Substitutions in a minibinder against a PRELI/MSF1 domain-containing protein

A tryptophan on a loop is the most distinctive residue of this site on the PRELI/MSF1 domain-containing protein of the Colletotrichum gloeosporioides species complex. Nearby helices contribute a proline, two isoleucines and a second tryptophan, along with charged residues. The binder is a helical protein of 67 residues.

Target sequence: MKVFSNAVTFEYSWEEVSTANWRKYCPWNDKSSHVVAVDTLARSVDPATGILRTERLITCKQSPPDWLKPIFGDGSNSQVFETSYVDSANKTVTMVSQNLTLTNLVSVQETVVYKPISAHKTLFAQEAQITALCGGWQKIKNKIEDTLVTRFSDNAIKGKEGFETVLAMSRRAFECERQQGSMREGMAA

Starting binder: ESAFELFLKFKSSYDFKNEEEKKYFDQVENLLLELEDEDEEDGYEFLYFVFNRSKYKRAFYKFLKKR

Predicted structure:
């Protein structure tokens, strides 16, 4: 088993981050270029807490590296089950994902959390647990886990850049609207 | 007989139709070489695993039956 961990501070409020997240669906962490389908399977609100729970089936199209194709096969779609929890009262978004395909070969569990650090800063915290389950082939299993950790690292970099672009665009739109409203109010005062 | 020797016998008996098939057998060969220093049972387990999951499964078991 190997663990990938990543933590990023966005210079945006939790409200800005959670709003941008609603517009993109999960996964927003650079999986969108590989995502071919997102199916909402269930959605409910816990009446005691107000927490919104959403279950999604995410279908990804990705090919293993050539050297891994005898183990993983040729470029079939992979499927991930994602459960998200939106807790507006505590300003927390939690997403837990687990692979549904190739479960005899690998287990990949990912947890993502968005929490406010301050009024203008939001923590993104990500952890993935990666376990190769195929046979007793320890050297190959280690290489599989290392390859997947590297893939998570690369995707995290791209995901951060892509999400910051969306956040910046969203803020510019809000700033334009505020400047128009602020100018009218200033004129009226 | 080692799993690598068994693989080489199967490879030599197989009638390759295209480069895709040759590439797949080369990929299996390279992975078997990674296991050379490990337990011999792991090599057999790996060999059976990769061919059971491949389009070569029937040819592989036909080859094994003739042995």
């Amino acid at each position: 088993m190997k663990v990938f961990s990543n933590a990023v501070t966005f210079e945006y409020s939790w409200e800005e981050v959670s709003t941008a997240n609603w517009r993109k669906y999960c996964p927003w962490n650079d999986k969108s270029s590989h995502v071919v389908a997102v199916d909402t399977l269930a959605r409910s609100v816990d009446p005691a807490t107000g927490i919104l729970r959403t279950e999604r089936l995410i279908t990804c199209k990705q090919s293993p590296p050539d050297w891994l194709k005898p183990i993983f096969g040729d470029g079939s779609n992979s499927q991930v089950f994602e459960t998200s929890y939106v807790d507006s009262a505590n300003k927390t978004v939690t997403m837990v994902s687990q692979n549904l395909t190739l479960t005899n070969l690998v287990s990949v569990q990912e947890t993502v959390v968005y929490k406010p650090i301050s009024a203008h800063k939001t923590l993104f915290a990500q952890e993935a647990q990666i376990t190769a389950l195929c046979g007793g082939w320890q050297k190959i299993k280690n290489k599989i886990e290392d390859t997947l950790v590297t893939r998570f690292s690369d995707n995290a970099i791209k995901g951060k850049e892509g999400f910051e672009t969306v956040l910046a665009m969203s803020r510019r739109a809000f700033e334009c609207e505020r400047q128009q409203g602020s100018m009218r109010e200033g004129m009226a005062a | 007989e080692s799993a690598f020797e068994l693989f080489l016998k199967f490879k030599s008996s197989y009638d390759f139709k295209n480069e895709e098939e040759k590439k797949y057998f080369d990929q299996v060969e390279n992975l078997l070489l990674e296991l050379e220093d490990e337990d011999e049972e792991d090599g057999y387990e790996f060999l059976y695993f990769v061919f059971n999951r491949s389009k070569y499964k029937r040819a592989f078991y036909k080859f094994l039956k003739k042995r």

All structures are computed, and every effect on binding is a judgment drawn from a structure prediction model, not a measurement.

Initially, binder helix 2 runs past target D66, W67, P70 and I71 toward I140 and K143. The following loop meets target Q138 and K139, and helix 3 returns across target W137, L105 and I71. Each variant is made from the best design so far, called the reference, and compared with it.

1. E38I replaces a binder loop glutamate that hydrogen bonds to the backbone of target Q138 and K139. The variant ranks far worse. The model cannot place it reliably, so its contacts are unknown. A branched, nonpolar side chain probably suits this polar loop environment poorly.

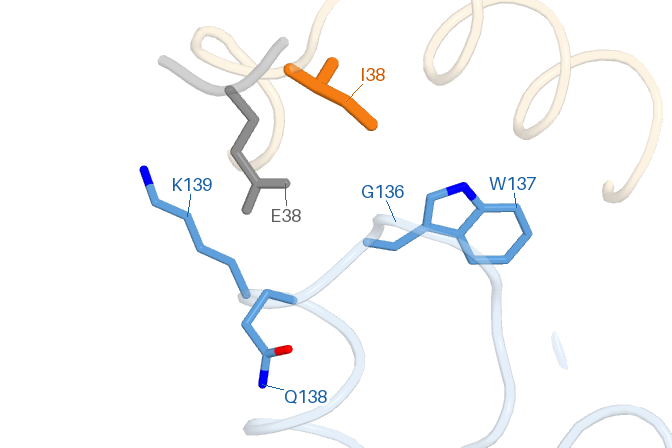
E38I beside target G136, W137, Q138 and K139, with the old side chain gray, the new one orange and target residues blue. Each close-up shows one of several predicted models, with close polar atoms joined by dashes; the text follows the consensus of the predictions, so the two can differ.

2. Y24F removes the hydroxyl from a helix 2 tyrosine that rests against target P70. The substitution is predicted to be neutral and is not kept. Phenylalanine makes the same contact, which suggests that the ring does the packing and the hydroxyl adds little.

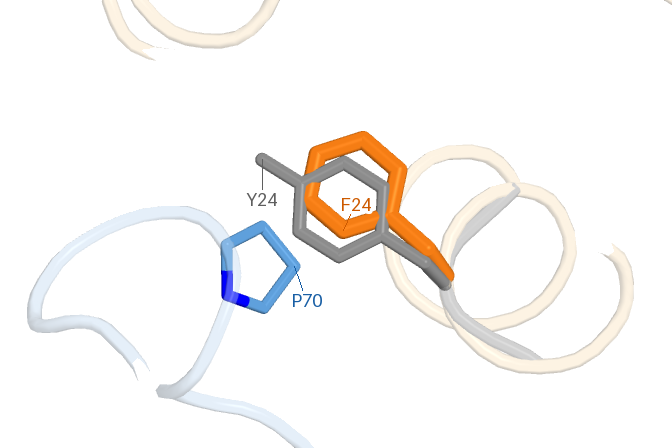
Y24F beside target P70.

3. R53V shortens a helix 3 arginine that donates a hydrogen bond to the backbone of target I71. Predicted affinity decreases sharply, and no dependable binding geometry emerges. Valine has neither the reach nor the donor groups for that bond, a likely cause of the loss.

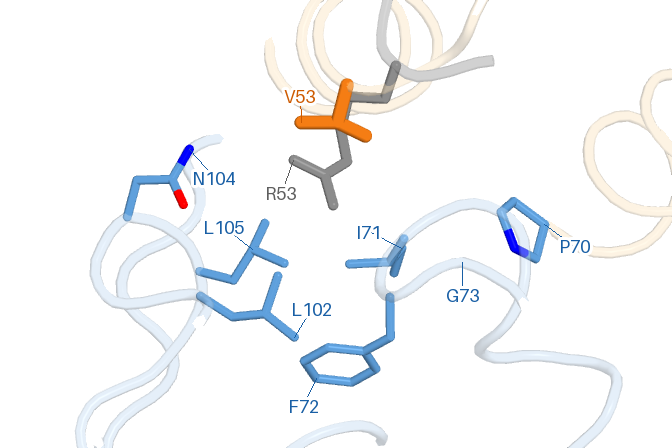
R53V with nearby target residues, including P70, I71, N104 and L105.

4. E20K/F46L alters two binder positions: E20 lies near the similarly charged target D74, and F46 contacts target I71, W137 and I140. The pair ranks about level with the reference, which stays. K20 makes no lasting contact, while L46 keeps the partners of phenylalanine. Binder E36 gains a salt bridge to target K139, but E38 loses its hydrogen bonds and D42 leaves target G136. Leucine appears adequate at position 46, although opposing effects could be cancelling.

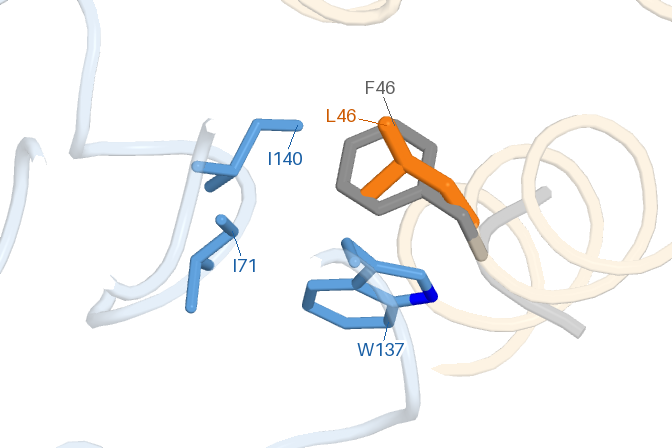
F46L among target I71, W137 and I140.

5. K23R/D42Y changes a helix 2 lysine that forms a salt bridge with target D66 and a helix 3 aspartate that touches target G136. The calculation disfavors the pair. R23 has no steady partner, Y42 lies against target K139, and binder E45 loses its hydrogen bond to target W137. The lost polar interactions may explain the decline, but neither substitution can be blamed alone.

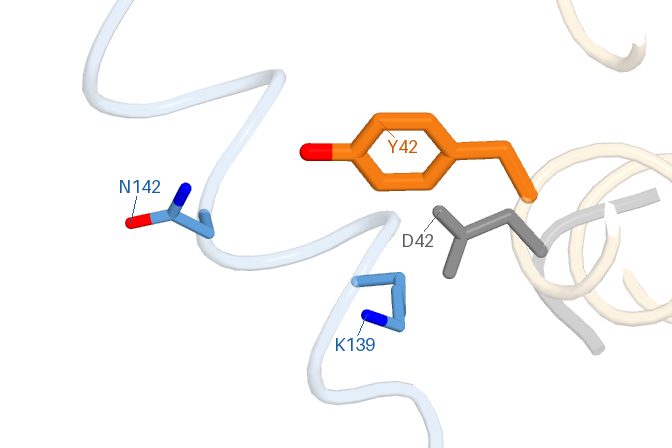
D42Y near target K139 and N142, with the old binder laid onto the new pose.

6. E38K reverses the charge of the loop glutamate that bonds to the backbone of target Q138 and K139. This variant ranks worse, and its placement is uncertain. Variant 4 loses those bonds without a net penalty, so charge may matter more: both isoleucine and lysine remove an acid from beside target K139.

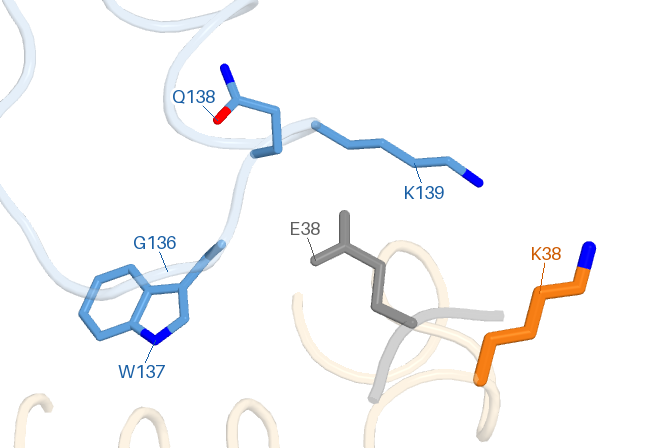
E38K near target G136, W137, Q138 and K139, with the variant laid onto the earlier design's pose.

7. L35D puts an aspartate in place of a helix 2 leucine that sits against target W137 and I140. The substitution is predicted to be strongly deleterious, and the model finds no convincing complex. Pressing a carboxylate against these side chains would presumably strip away its water with no opposite charge to compensate.

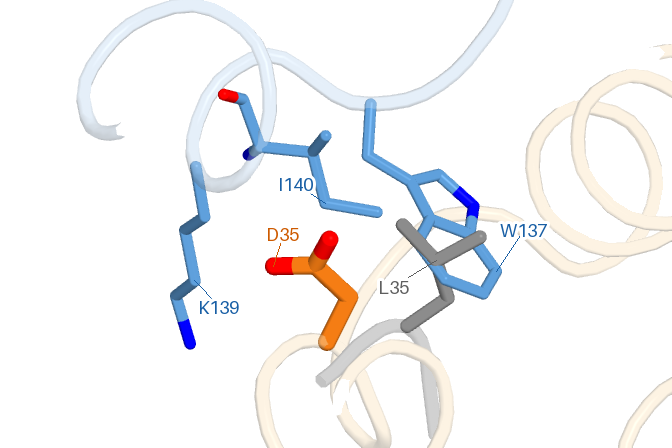
L35D beside target W137, K139 and I140.

8. Q27N/D42K shortens a helix 2 glutamine that bonds to the backbone of target D66 and touches P70, and reverses the charge of the aspartate beside target G136. Predicted affinity increases, and the variant becomes the reference. N27 preserves the glutamine's interactions and adds packing against target W67. K42 touches target G136 and hydrogen bonds to its backbone, while its own backbone bonds to target W137. Binder E38 and E45 give up their hydrogen bonds to the target. A closer fit at either position could account for the gain.

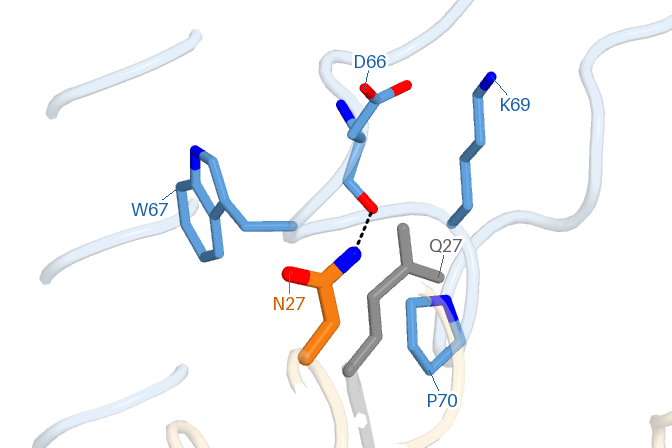
Q27N among target D66, W67, K69 and P70.

9. D39P replaces a binder loop aspartate that has no persistent target contact. The variant ranks better and is carried forward. Proline makes no steady contact either, but binder K42 now packs against target W137 and loses its bond to the G136 backbone. Proline restricts backbone rotation, so it may help set the loop leading into helix 3, though the contacts alone do not establish this.

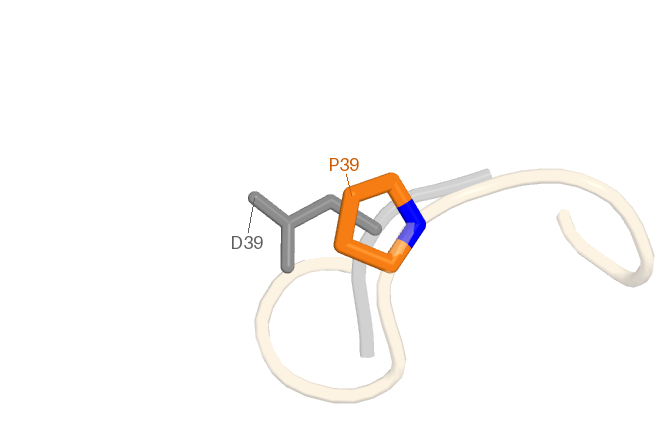
D39P, with no target residue close enough to draw.

10. Y24H exchanges the tyrosine lying against target P70 for a smaller, more polar ring. The calculation favors the substitution, and it joins the reference. H24 still meets P70, and binder F49 recovers a contact with target L105 seen in the starting design. The smaller ring may let the helices settle a little differently.

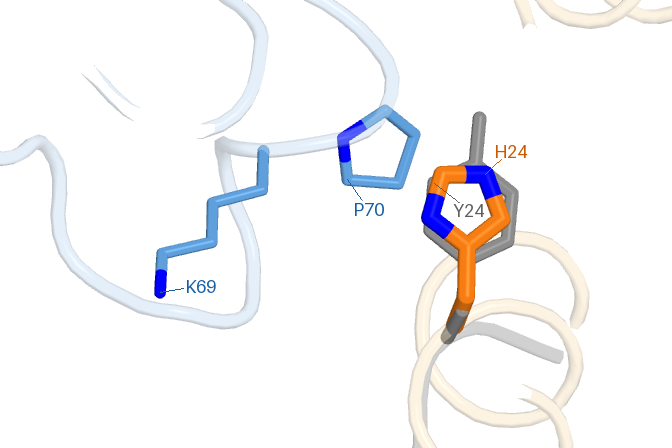
Y24H beside target K69 and P70.

11. E21D shortens a helix 2 glutamate with no regular partner on the target. Predicted affinity is essentially unchanged, so E21 stays. Aspartate also remains out of contact and preserves the charge, which probably explains the indifference.

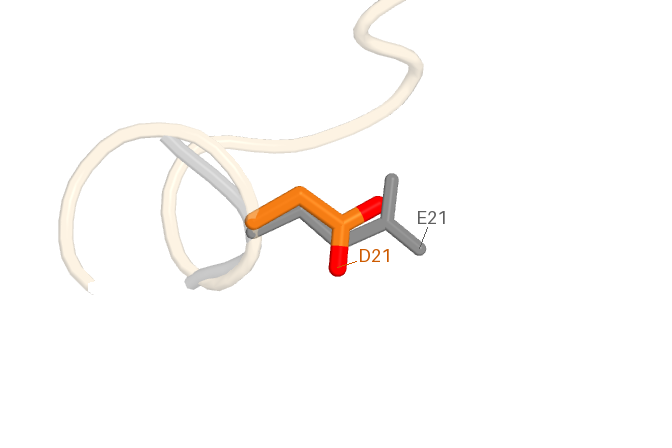
E21D, with no target residue in drawing range.

12. L35I substitutes an isomer for the leucine that touches target W137 and I140. The change is predicted to be neutral, and leucine is retained. Isoleucine reaches the same residues. Taken with L35D, this suggests that nonpolar character matters more here than the position of the branch.

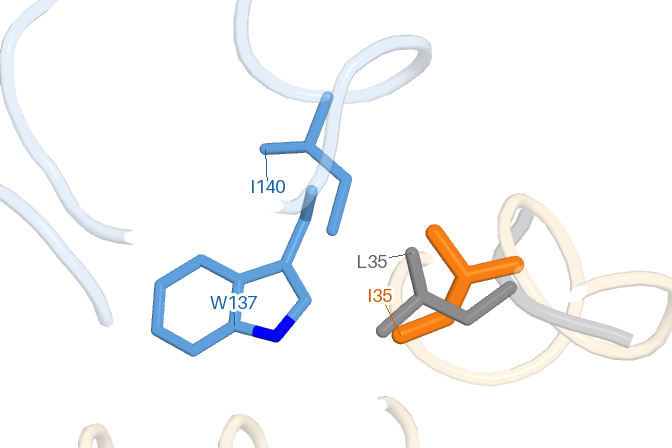
L35I beside target W137 and I140.

13. F10L replaces a phenylalanine in binder helix 1 that does not steadily touch the target. The variant ranks alongside the reference and is set aside. L10 likewise lies outside the interface, and the modelled fold apparently accepts either hydrophobic residue.

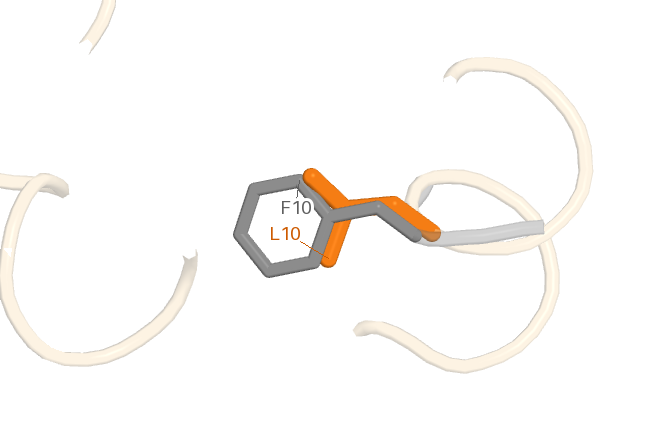
F10L, with no target residue near enough to show.

14. N27W/L35W introduces two tryptophans into helix 2, where N27 bonds to the backbone of target D66 and contacts W67 and P70, and L35 meets target W137 and I140. The pair is strongly disfavored by the calculation, which yields no trustworthy arrangement of the two proteins. Crowding by either indole, or loss of the asparagine's hydrogen bond, could be responsible.

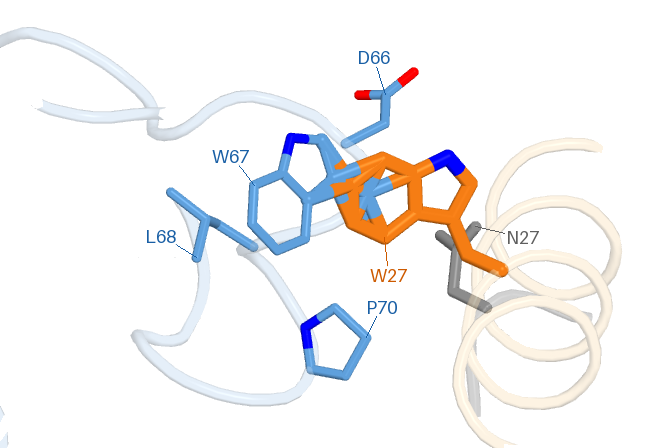
N27W among target D66, W67, L68 and P70.

15. R58K exchanges one basic residue for another at a helix 4 position without a stable target contact. The calculation shows no real preference, and R58 remains. Lysine finds no partner either, as might be expected of a conservative change outside the interface.

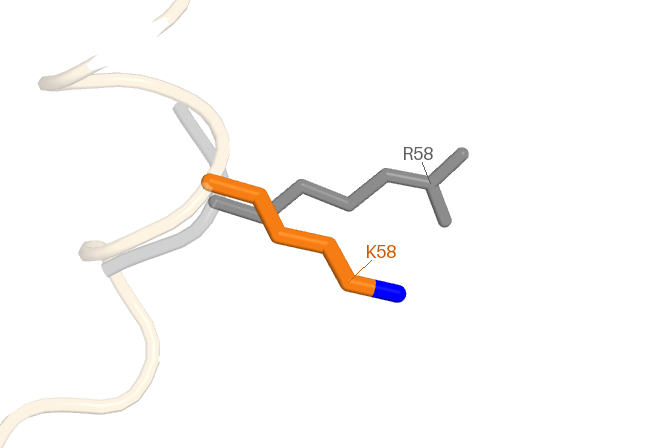
R58K, with no target residue close enough to appear.

16. V50M lengthens a helix 3 valine that abuts target P70. Predicted affinity decreases. Methionine reaches both P70 and I71 of the target, but binder L31 loses contact with P70, and binder F46 and F49 lose contact with I71. The longer side chain seems to gain its contact by displacing its neighbors.

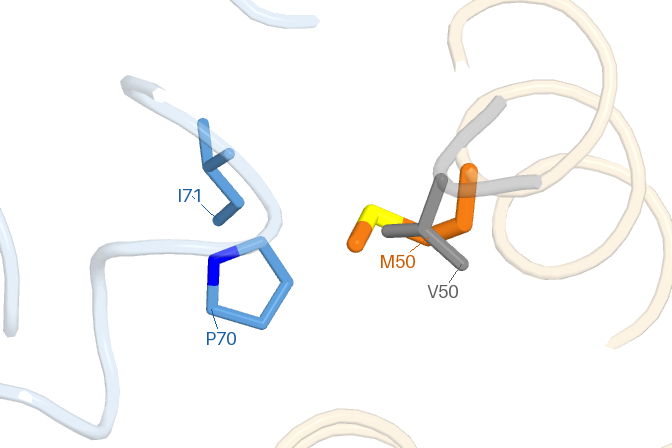
V50M beside target P70 and I71.

17. N27L places a nonpolar residue of similar size where asparagine bonds to the backbone of target D66 and touches W67 and P70. The variant ranks far worse. Leucine packs against all of these residues but cannot form the hydrogen bond. Packing is also lost between binder K23 and target D66, and between binder R53 and target L105, although binder E38 regains its bonds to the target backbone. The amide at position 27 probably anchors helix 2 in a way that packing cannot replace.

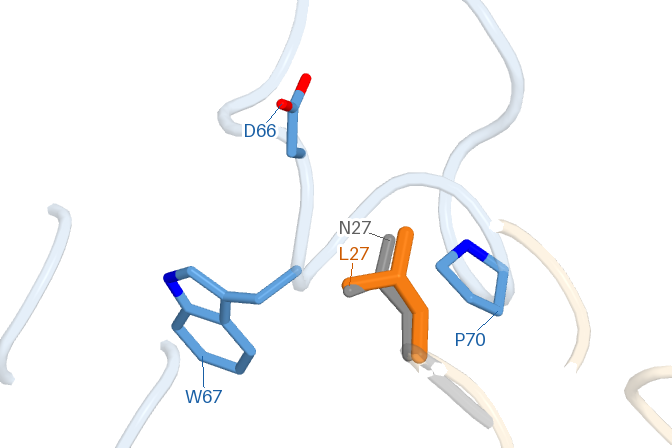
N27L among target D66, W67 and P70.

18. H24I swaps the histidine resting on target P70 for a branched aliphatic residue. The substitution is predicted to be deleterious. I24 only grazes P70, and the decline comes even though binder E20 no longer sits close to the like charge of target D74. Tyrosine, phenylalanine and histidine all maintain the packing, so a flat ring appears to suit this proline.

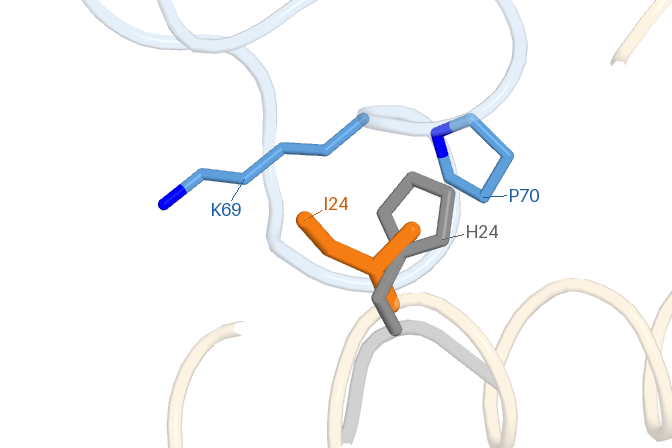
H24I beside target K69 and P70.

The best design overall is variant 10, which carries Y24H/Q27N/D39P/D42K. It ranks far better than the starting binder, and its interface is predicted with confidence.

Final binder: ESAFELFLKFKSSYDFKNEEEKKHFDNVENLLLELEDEPEEKGYEFLYFVFNRSKYKRAFYKFLKKR

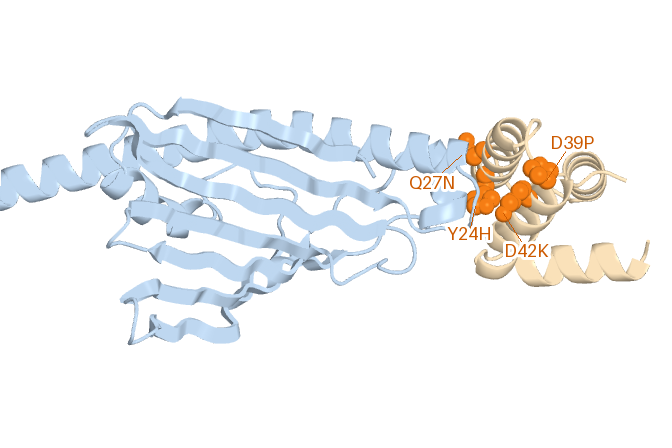
The final complex, with the target pale blue, the binder pale orange and the side chains that differ from the start as orange spheres.

Against this target, the predictions favor a nonpolar core in which binder V28, L31, L35, F46, F49 and V50 cover target W67, P70, I71, L105, W137 and I140. Position 35 accepts leucine or isoleucine, position 50 prefers compact valine to methionine, and position 24 favors a ring against target P70, with histidine the best of those tried.

Around that core, the calculation favors polar groups that reach the target backbone: an amide at binder position 27 for D66, and arginine at 53 for I71. The best model also has salt bridges from binder K23, E34 and D37 to target D66, K143 and K139, respectively. In the binder loop, glutamate is preferred at 38 and proline at 39. Lysine at 42 lies against target W137, although its predicted benefit is seen only together with N27.

The predictions argue against a negative charge at binder position 35, nonpolar replacements at 27, 38 or 53, charge reversal at 38, and paired tryptophans at 27 and 35. An added contact is unlikely to help if it costs an anchoring hydrogen bond or disturbs the packing around it.